Designing a minibinder against a dTTP/UTP pyrophosphatase

How can a small protein grip a surface made largely of backbone and polar side chains? This site on a gammaproteobacterial dTTP/UTP pyrophosphatase offers an exposed strand edge, flanking loops and a helix, with positive and negative charges close together. Any polar group that a binder covers gives up water and needs something in return. All structures and binding effects described here are computed, and none is measured.

Target sequence: MTNALVLASASPRRLELLTQIGINAIVQPADIDESPRSGESGKALVKRLARSKCESVESEMPVLAADTVVVRGSRVYGKPMNQAHGVDMLLSLSRAEHTVITSVCVKSEEHIHVSTVESNVTFTHIDEHTANRYWNTGEPLGKAGSYAIQGLGAVFVERLKGSYSNVVGLPLFETAQLLSKVGLDCFAEKSCE

Starting binder, 63 residues: QYHRRKGESYYDFDLRLAKELLRQKGLDPNEEFYIYAYYDENGRLSMMIIIYKGERYDFDLTQ

Predicted starting complex, target first:
């Protein structure tokens, strides 16, 4: 078959990224409690959530899930709940470096594989007026840290150190490595020709 | 107490508030902790979850 898996995520960005590398994903969103638990740093939270989403879906096909958080110092940033929250996140990340952490989980019937990737993003200054205007575009909705580097949010990004696709929401280099372990080859169409 | 000071960055306010909340619990604010901040639709900080030395503390800030 032609590189098919179940994507246990509602993220359009992750579906697009998988399509980019030749994976035919069947979307089956996971619906789990995403609040932090005892002992959880942002990294620990995202690792647990990626694995939990992956484990929540039963399939004979491979299952892939991921989760993304943003961290600046002691503060962990998930998806904004509303405008006030999203604007606060942007202002809290203004003129500073933050870390984007995405964890990817891929399972087959007998094995589960996890990879966690960090990338550093430096924001320029963002004032309240600009943050509200950006929120009103709708782009921040559903995105950890209230921005999208692949969209209008790019205008806030002064520097990226690490993996671009990780910041978008799915680190494609590491994902391809995990997919190979469950028998999926991103170059399969090329080999059949 | 729950208000950002003149000239204080939004991040520095969150950090200062988190340290104050930890002190109210008798906990050492110089230890490692992580915070999750939530704002209501009026732009007020409504809840802070602090993970401190492996324990979760929930602070309702609407009172």
């Amino acid at each position: 078959m032609t590189n098919a898996l179940v994507l246990a995520s509602a993220s359009p960005r992750r579906l697009e990224l998988l399509t980019q590398i030749g994976i035919n994903a069947i979307v089956q969103p996971a619906d789990i409690d995403e609040s932090p638990r005892s002992g959880e740093s942002g990294k620990a939270l995202v690792k647990r959530l990626a694995r939990s989403k992956c484990e929540s879906v039963e399939s004979e096909m491979p299952v892939l899930a991921a989760d993304t958080v943003v961290v600046r110092g002691s503060r962990v940033y998930g998806k904004p709940m509303n405008q006030a929250h999203g604007v606060d996140m942007l202002l809290s990340l203004s003129r500073a470096e933050h870390t984007v952490i995405t964890s990817v989980c891929v399972k087959s019937e007998e094995h589960i594989h996890v990879s966690t990737v960090e990338s550093n993003v430096t924001f320029t200054h963002i004032d309240e007026h600009t943050a509200n205007r950006y929120w009103n575009t709708g782009e921040p909705l559903g995105k950890a840290g209230s921005y999208a580097i692949q969209g209008l949010g790019a205008v806030f990004v002064e520097r990226l150190k690490g993996s671009y696709s990780n910041v978008v929401g799915l680190p494609l280099f590491e994902t391809a490595q995990l997919l190979s372990k469950v028998g999926l080859d991103c170059f399969a169409e090329k080999s059949c020709e | 107490q729950y208000h950002r000071r003149k000239g204080e960055s939004y991040y520095d306010f969150d950090l200062r508030l988190a340290k104050e909340l930890l002190r109210q619990k008798g906990l050492d604010p110089n230890e490692e902790f992580y915070i999750y901040a939530y704002y209501d639709e009026n732009g007020r900080l409504s809840m802070m979850i602090i993970i401190y030395k492996g324990e979760r503390y929930d602070f309702d800030l609407t009172q």

The binder's first strand pairs with the target's backbone at S74 and V76. Its first helix sits by target R72, R75 and S92, and its other two strands face the target's P36 to G39 loop. Each variant is built on and compared with the reference, the best design so far. In a replacement such as L15->I, the residue is always the binder's.

Rank L15->I against the starting design: which binds the target more strongly?

Prediction: The variant appears stronger and becomes the reference. Leucine and isoleucine at this helix position both only graze target S74, and binder Y36 loses a hydrogen bond to the backbone of target E40. The contacts do not explain the gain.

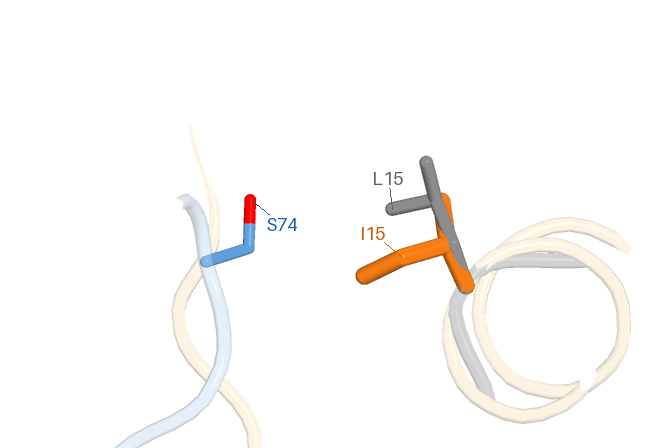
L15->I beside target S74, with the old side chain in gray, the new one in orange and target residues in blue. Dashes in these pictures mark polar contacts in a single prediction; the text goes by what most predictions agree on, which may be fewer bonds.

Where does Y10->D stand relative to the reference?

Prediction: Behind it. The tyrosine, in the first helix, rests against target L91. Aspartate touches target L91 and S92 but brings a negative charge near target D88, while binder Y11 loses its hydrogen bond to the backbone of target R72. Repulsion and the missing ring are plausible costs.

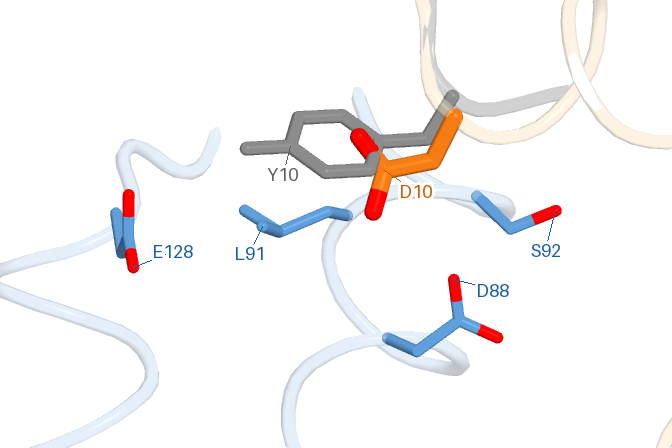
Y10->D with target D88, L91, S92 and E128.

Is Y11->I going to bind the target worse?

Prediction: Yes, far worse. This helix tyrosine lies against target R72, R75 and S92 and hydrogen-bonds to the backbone of R72 and S74. The variant cannot be placed reliably on the target, so its contacts are unknown. Isoleucine is shorter and has no hydroxyl, which suggests that reach and hydrogen bonding matter here.

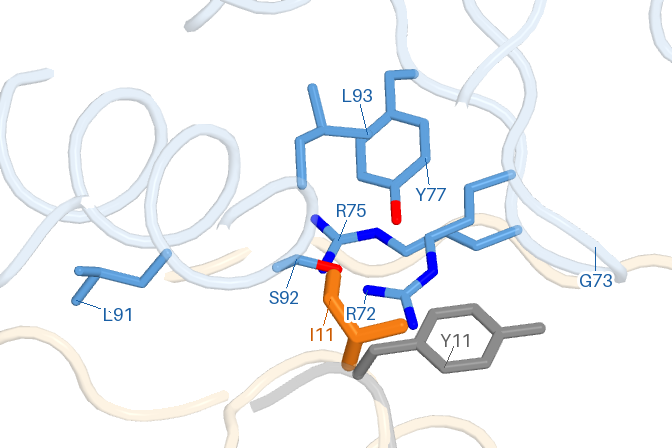
Y11->I laid onto the reference's pose, with target residues including R72, R75, Y77 and S92.

How does I35->Y affect this binder?

Prediction: It underperforms the reference. Both residues pair their backbone with target S74 and V76 and touch target R75, and tyrosine adds side-chain contact with S74. Binder Y10 gains a hydrogen bond to target E128, but binder Y11 loses its bond to the backbone of target S74. A large ring on the first strand may disturb the neighboring helix.

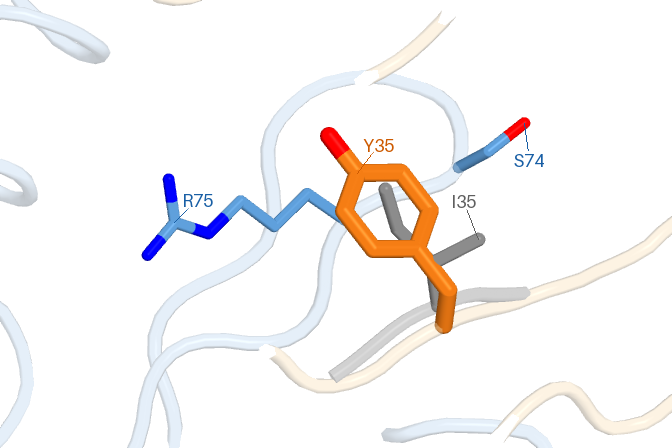
I35->Y with target S74 and R75.

Suppose someone swaps in A37->V. Is that an upgrade for binding?

Prediction: Yes, an upgrade, and it is carried forward. Alanine in the first strand offers just a backbone hydrogen bond to target H85. Valine keeps this and reaches target R75, although binder Y11 loses its bond to the backbone of target R72. Valine favors strands, and its methyl groups probably fill space beside the arginine's hydrocarbon stem.

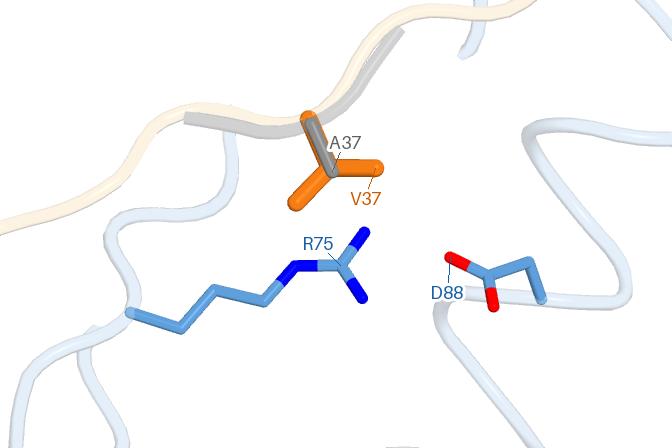
A37->V with target R75 and D88.

Which binds more strongly, Y36->F or the reference, which now holds I15 and V37?

Prediction: Neither; they look equivalent, so the reference stays. Either ring on the first strand lies against target P36, L45 and V76. This patch is nonpolar, and the hydroxyl seems dispensable.

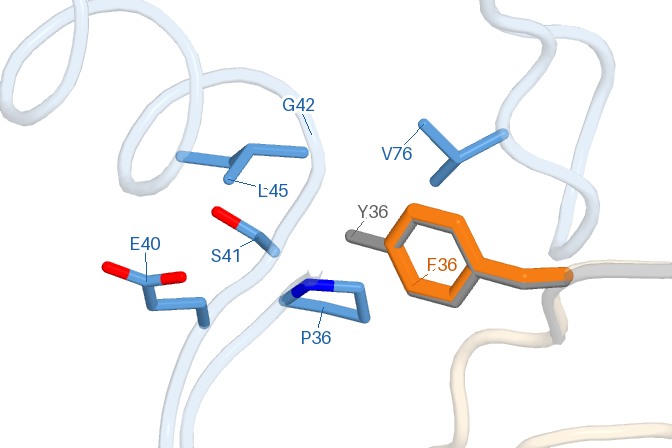
Y36->F with target residues including P36, L45 and V76.

Where does I35->V place the binder?

Prediction: Level with the reference, and it is not kept. Valine preserves the backbone pairing with target S74 and V76 and the contact with R75. Binder Y11 regains its bond to the backbone of target R72. A compact, branched side chain appears sufficient where tyrosine fares worse.

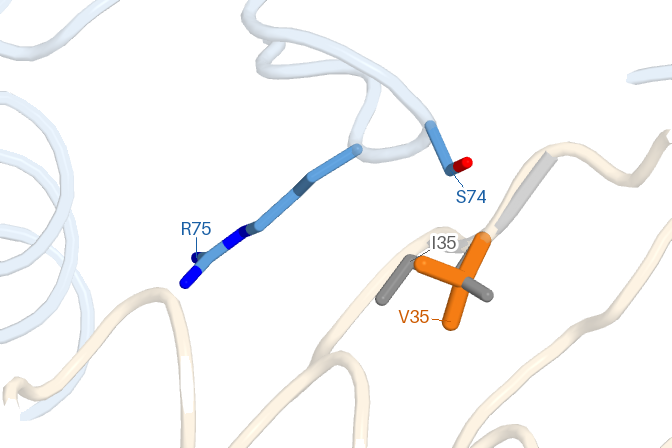
I35->V with target S74 and R75.

Is Y11->T going to weaken binding?

Prediction: Yes, by a large margin. Threonine still touches target R72 and hydrogen-bonds to it and to the backbone of target S92, but tyrosine's bond to the backbone of target S74 is gone. Since isoleucine also does badly, neither a small polar group nor a branched hydrocarbon seems able to stand in for the long aromatic side chain.

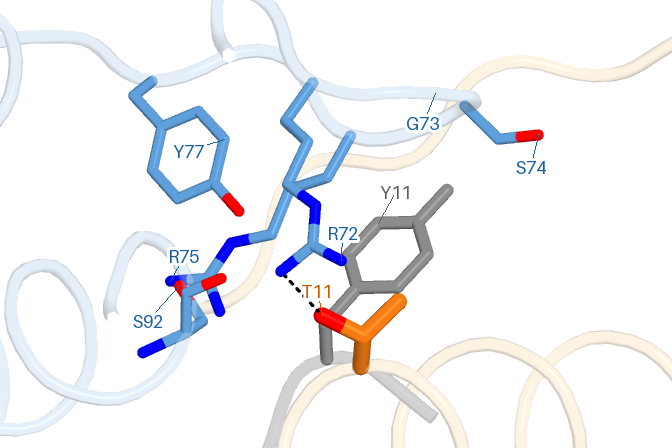
Y11->T with target residues including R72, S74, R75 and S92.

How does F33->L/Y38->M/D40->N/R56->E compare with the reference?

Prediction: It underperforms. The first three replacements, in and around the first strand, keep their respective contacts with target S74, M81 and N82. In the third strand, arginine's hydrogen bond to the backbone of target P36 gives way to a glutamate that only brushes target S38. Binder Y36 also loses target L45 and binder I49 loses target P36, while binder Y11 gains contact with target R75 and binder G54 a hydrogen bond to target S38. A looser hold around target P36 could explain the decline, but no single replacement can be blamed.

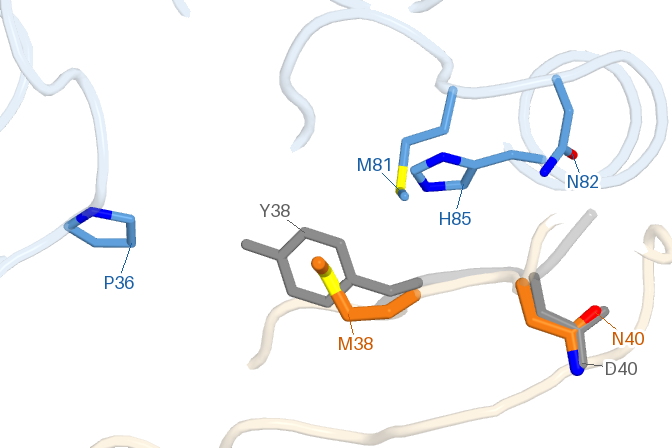
Y38->M/D40->N with target P36, M81, N82 and H85.

Would swapping in E55->M be an upgrade?

Prediction: No, more of a wash, and the reference stands. Glutamate in the third strand skims target S38, and methionine skims S38 and G39. Such slight contact probably leaves little to gain from removing the charge.

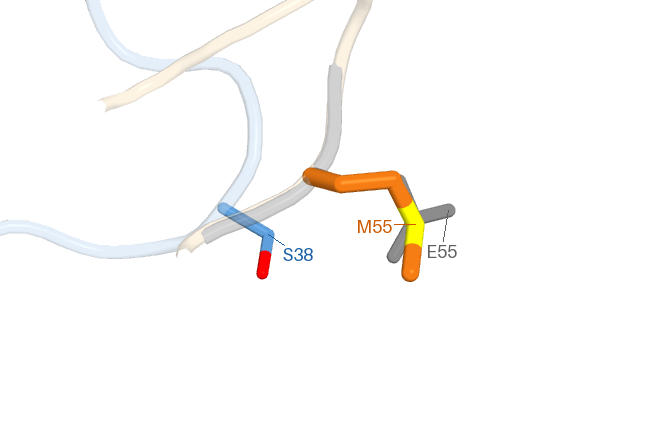
E55->M beside target S38.

Rank D14->M/Y36->R/Y39->K/I51->R against the reference: which is stronger?

Prediction: The reference, by far. The variant has no dependable docked arrangement. In the reference, binder D14 in the helix forms a salt bridge with target R75, though it also lies near target D88. On the strands, binder Y36 covers the target's nonpolar patch, binder Y39 lies along target A84, H85 and D88, and binder I51 meets target G39. Removing the salt bridge while putting positive charges at these packing positions is plausibly costly, but the effects cannot be separated.

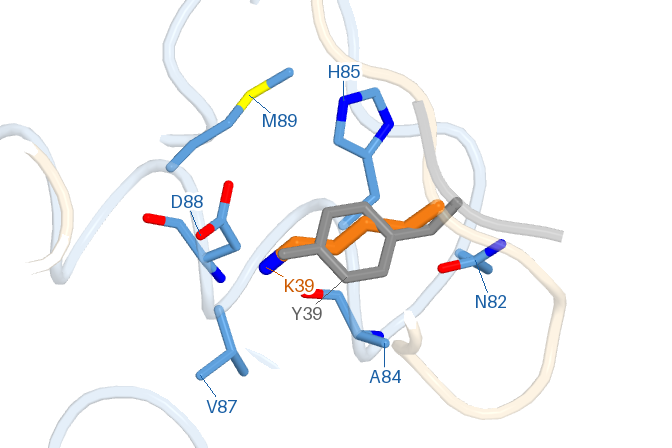
Y39->K laid onto the reference's pose, with target residues including N82, A84, H85 and D88.

Where does Y34->L stand against the reference?

Prediction: Level with it, and it is set aside. Tyrosine in the first strand touches target S41. Leucine touches target S41, S74 and V76, while binder I49 loses contact with target P36. These changes may offset each other, and the ring appears optional.

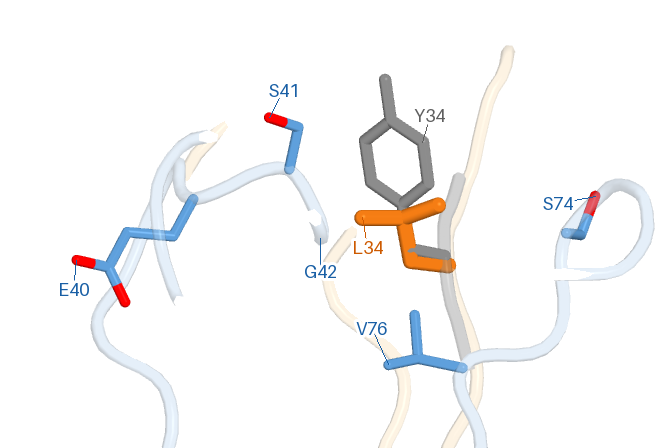
Y34->L with target residues including S41, S74 and V76.

Is D40->S going to bind worse?

Prediction: No, about equally, so the reference is unchanged. The aspartate, in the loop after the first strand, has a backbone hydrogen bond to target N82. Serine makes only glancing contact with target N82 and A84, and binder Y11 loses contact with target S92. Neither lost interaction seems essential.

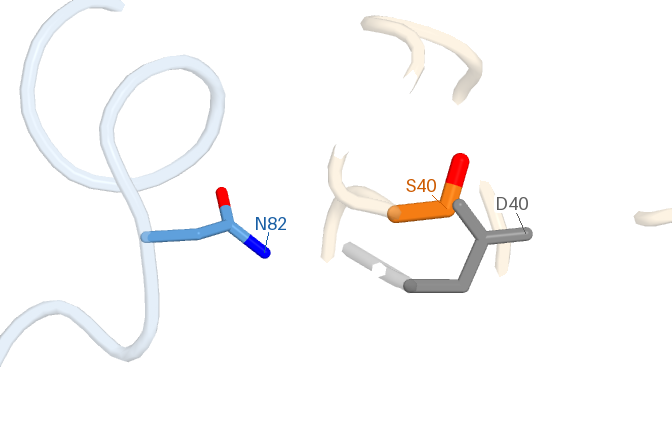
D40->S beside target N82.

How does Y36->F/Y39->L/I51->M/Y52->H affect this binder?

Prediction: It outperforms the reference and takes its place. Binder F36 covers the same patch as tyrosine. Binder L39 keeps the backbone hydrogen bond to target N82 and the contacts with A84, H85 and D88, giving up the hydrogen bond to D88. In the second strand, binder M51 stretches along target P36, R37, S38 and G39, where isoleucine meets only G39. Position 52 has no lasting target contact with either residue.

Elsewhere, binder Y11 trades contact with target S92 for R75 and a bond to the backbone of R72, and binder R56 gains contact with target S38. Binder D40 loses its bond to target N82, and binder I49 its contact with target P36. Flexible methionine following the loop is an appealing explanation for the gain, but only Y36->F has been tried alone, with no clear effect.

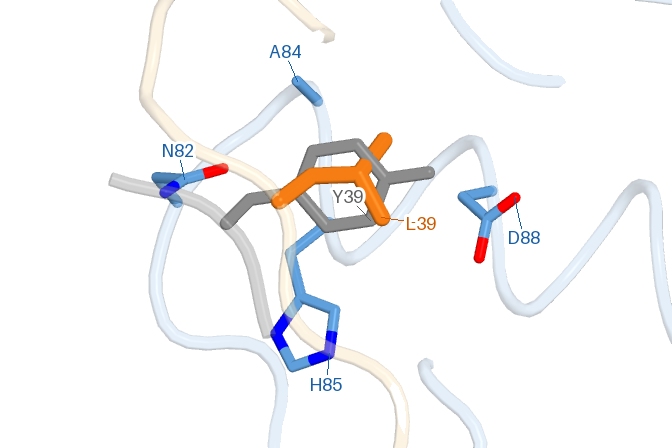
Y39->L with target N82, A84, H85 and D88.

Suppose E55->R goes into this new reference. Is that an upgrade?

Prediction: No, it is a wash and is not adopted. Glutamate and arginine both sit at the fringe of target S38 and G39. With negative, neutral and positive residues faring alike, this position probably remains mostly in water.

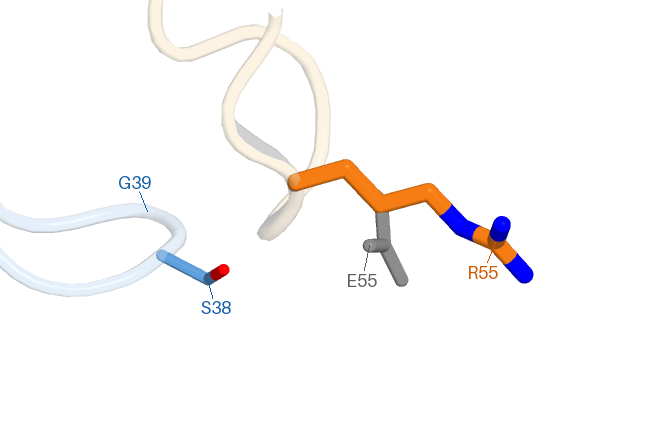
E55->R with target S38 and G39.

Which binds more strongly, Y10->R/E41->R/M51->R/E55->M or the reference?

Prediction: The reference, by a wide margin. Binder R10 keeps tyrosine's contacts with target L91 and S92 and adds salt bridges to D88 and E128. Binder R51 hydrogen-bonds to the backbone of target R37 and still touches P36 to S38, but loses G39. Loop position 41 stays marginal to target N82 and A84, as does position 55 to target S38 and G39. Binder G54 gains hydrogen bonds to target S38 and G39, while binder R56 loses contact with target S38.

These contacts do not account for so large a drop. The added arginines may cost more in lost hydration than they recover, though none is tested alone.

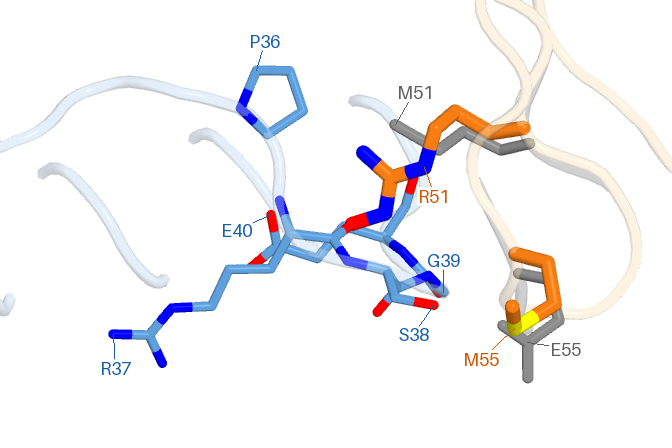
M51->R/E55->M with target P36, R37, S38, G39 and E40.

Where does F33->M stand relative to the reference?

Prediction: Level with it, so phenylalanine stays. Both residues, in the loop before the first strand, touch target S74 and bond to it through their backbone. Binder Y34 gains contact with target E40. The backbone bond needs no particular side chain, which may explain the tolerance.

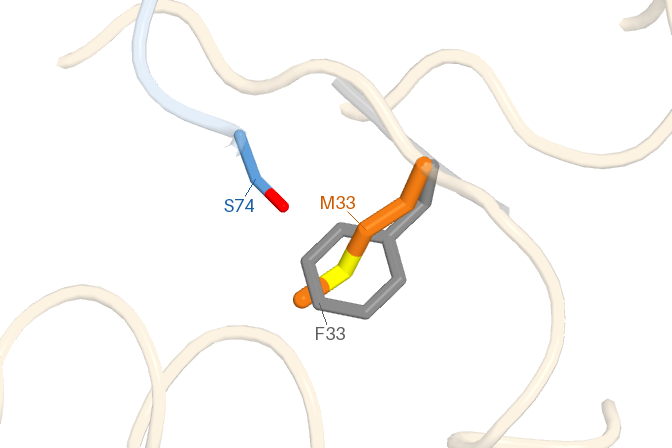
F33->M beside target S74.

The best design overall carries L15->I/Y36->F/A37->V/Y39->L/I51->M/Y52->H. It is predicted to bind far better than the starting design, and its interface is modelled with confidence.

Final sequence: QYHRRKGESYYDFDIRLAKELLRQKGLDPNEEFYIFVYLDENGRLSMMIIMHKGERYDFDLTQ

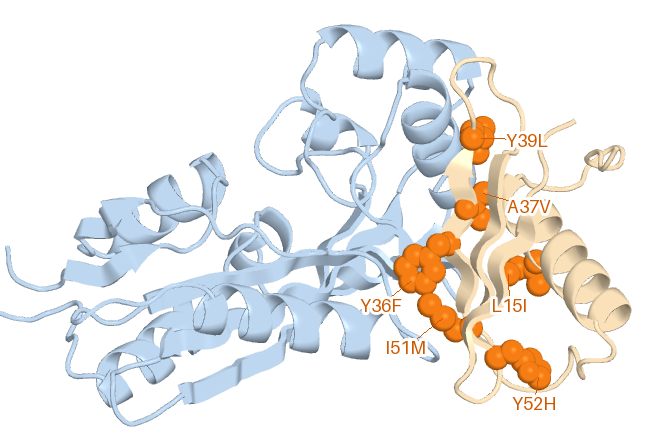
The whole final complex, with the target in pale blue, the binder in pale orange and side chains that differ from the start as orange spheres.

For this target, the predictions favor a binder strand paired with target S74 and V76, with isoleucine or valine at binder position 35 and valine at 37 against target R75. They favor tyrosine at binder position 11, reaching the target backbone at R72 and S74, and an aromatic ring at 36 over target P36, L45 and V76. The best design also keeps binder Y10 against target L91, D14 paired with target R75 and R56 bonded to target P36, although the last two are never changed alone. Leucine at binder position 39 and methionine at 51 are favored as part of a group. Binder positions 33, 34, 40 and 55 tolerate the single replacements tried, and I15 helps for reasons the contacts leave open.

The predictions disfavor small or branched substitutes for binder Y11, aspartate at 10 near target D88, and a bulky ring at 35. They also disfavor adding several positive charges across the binding face, even when new salt bridges form.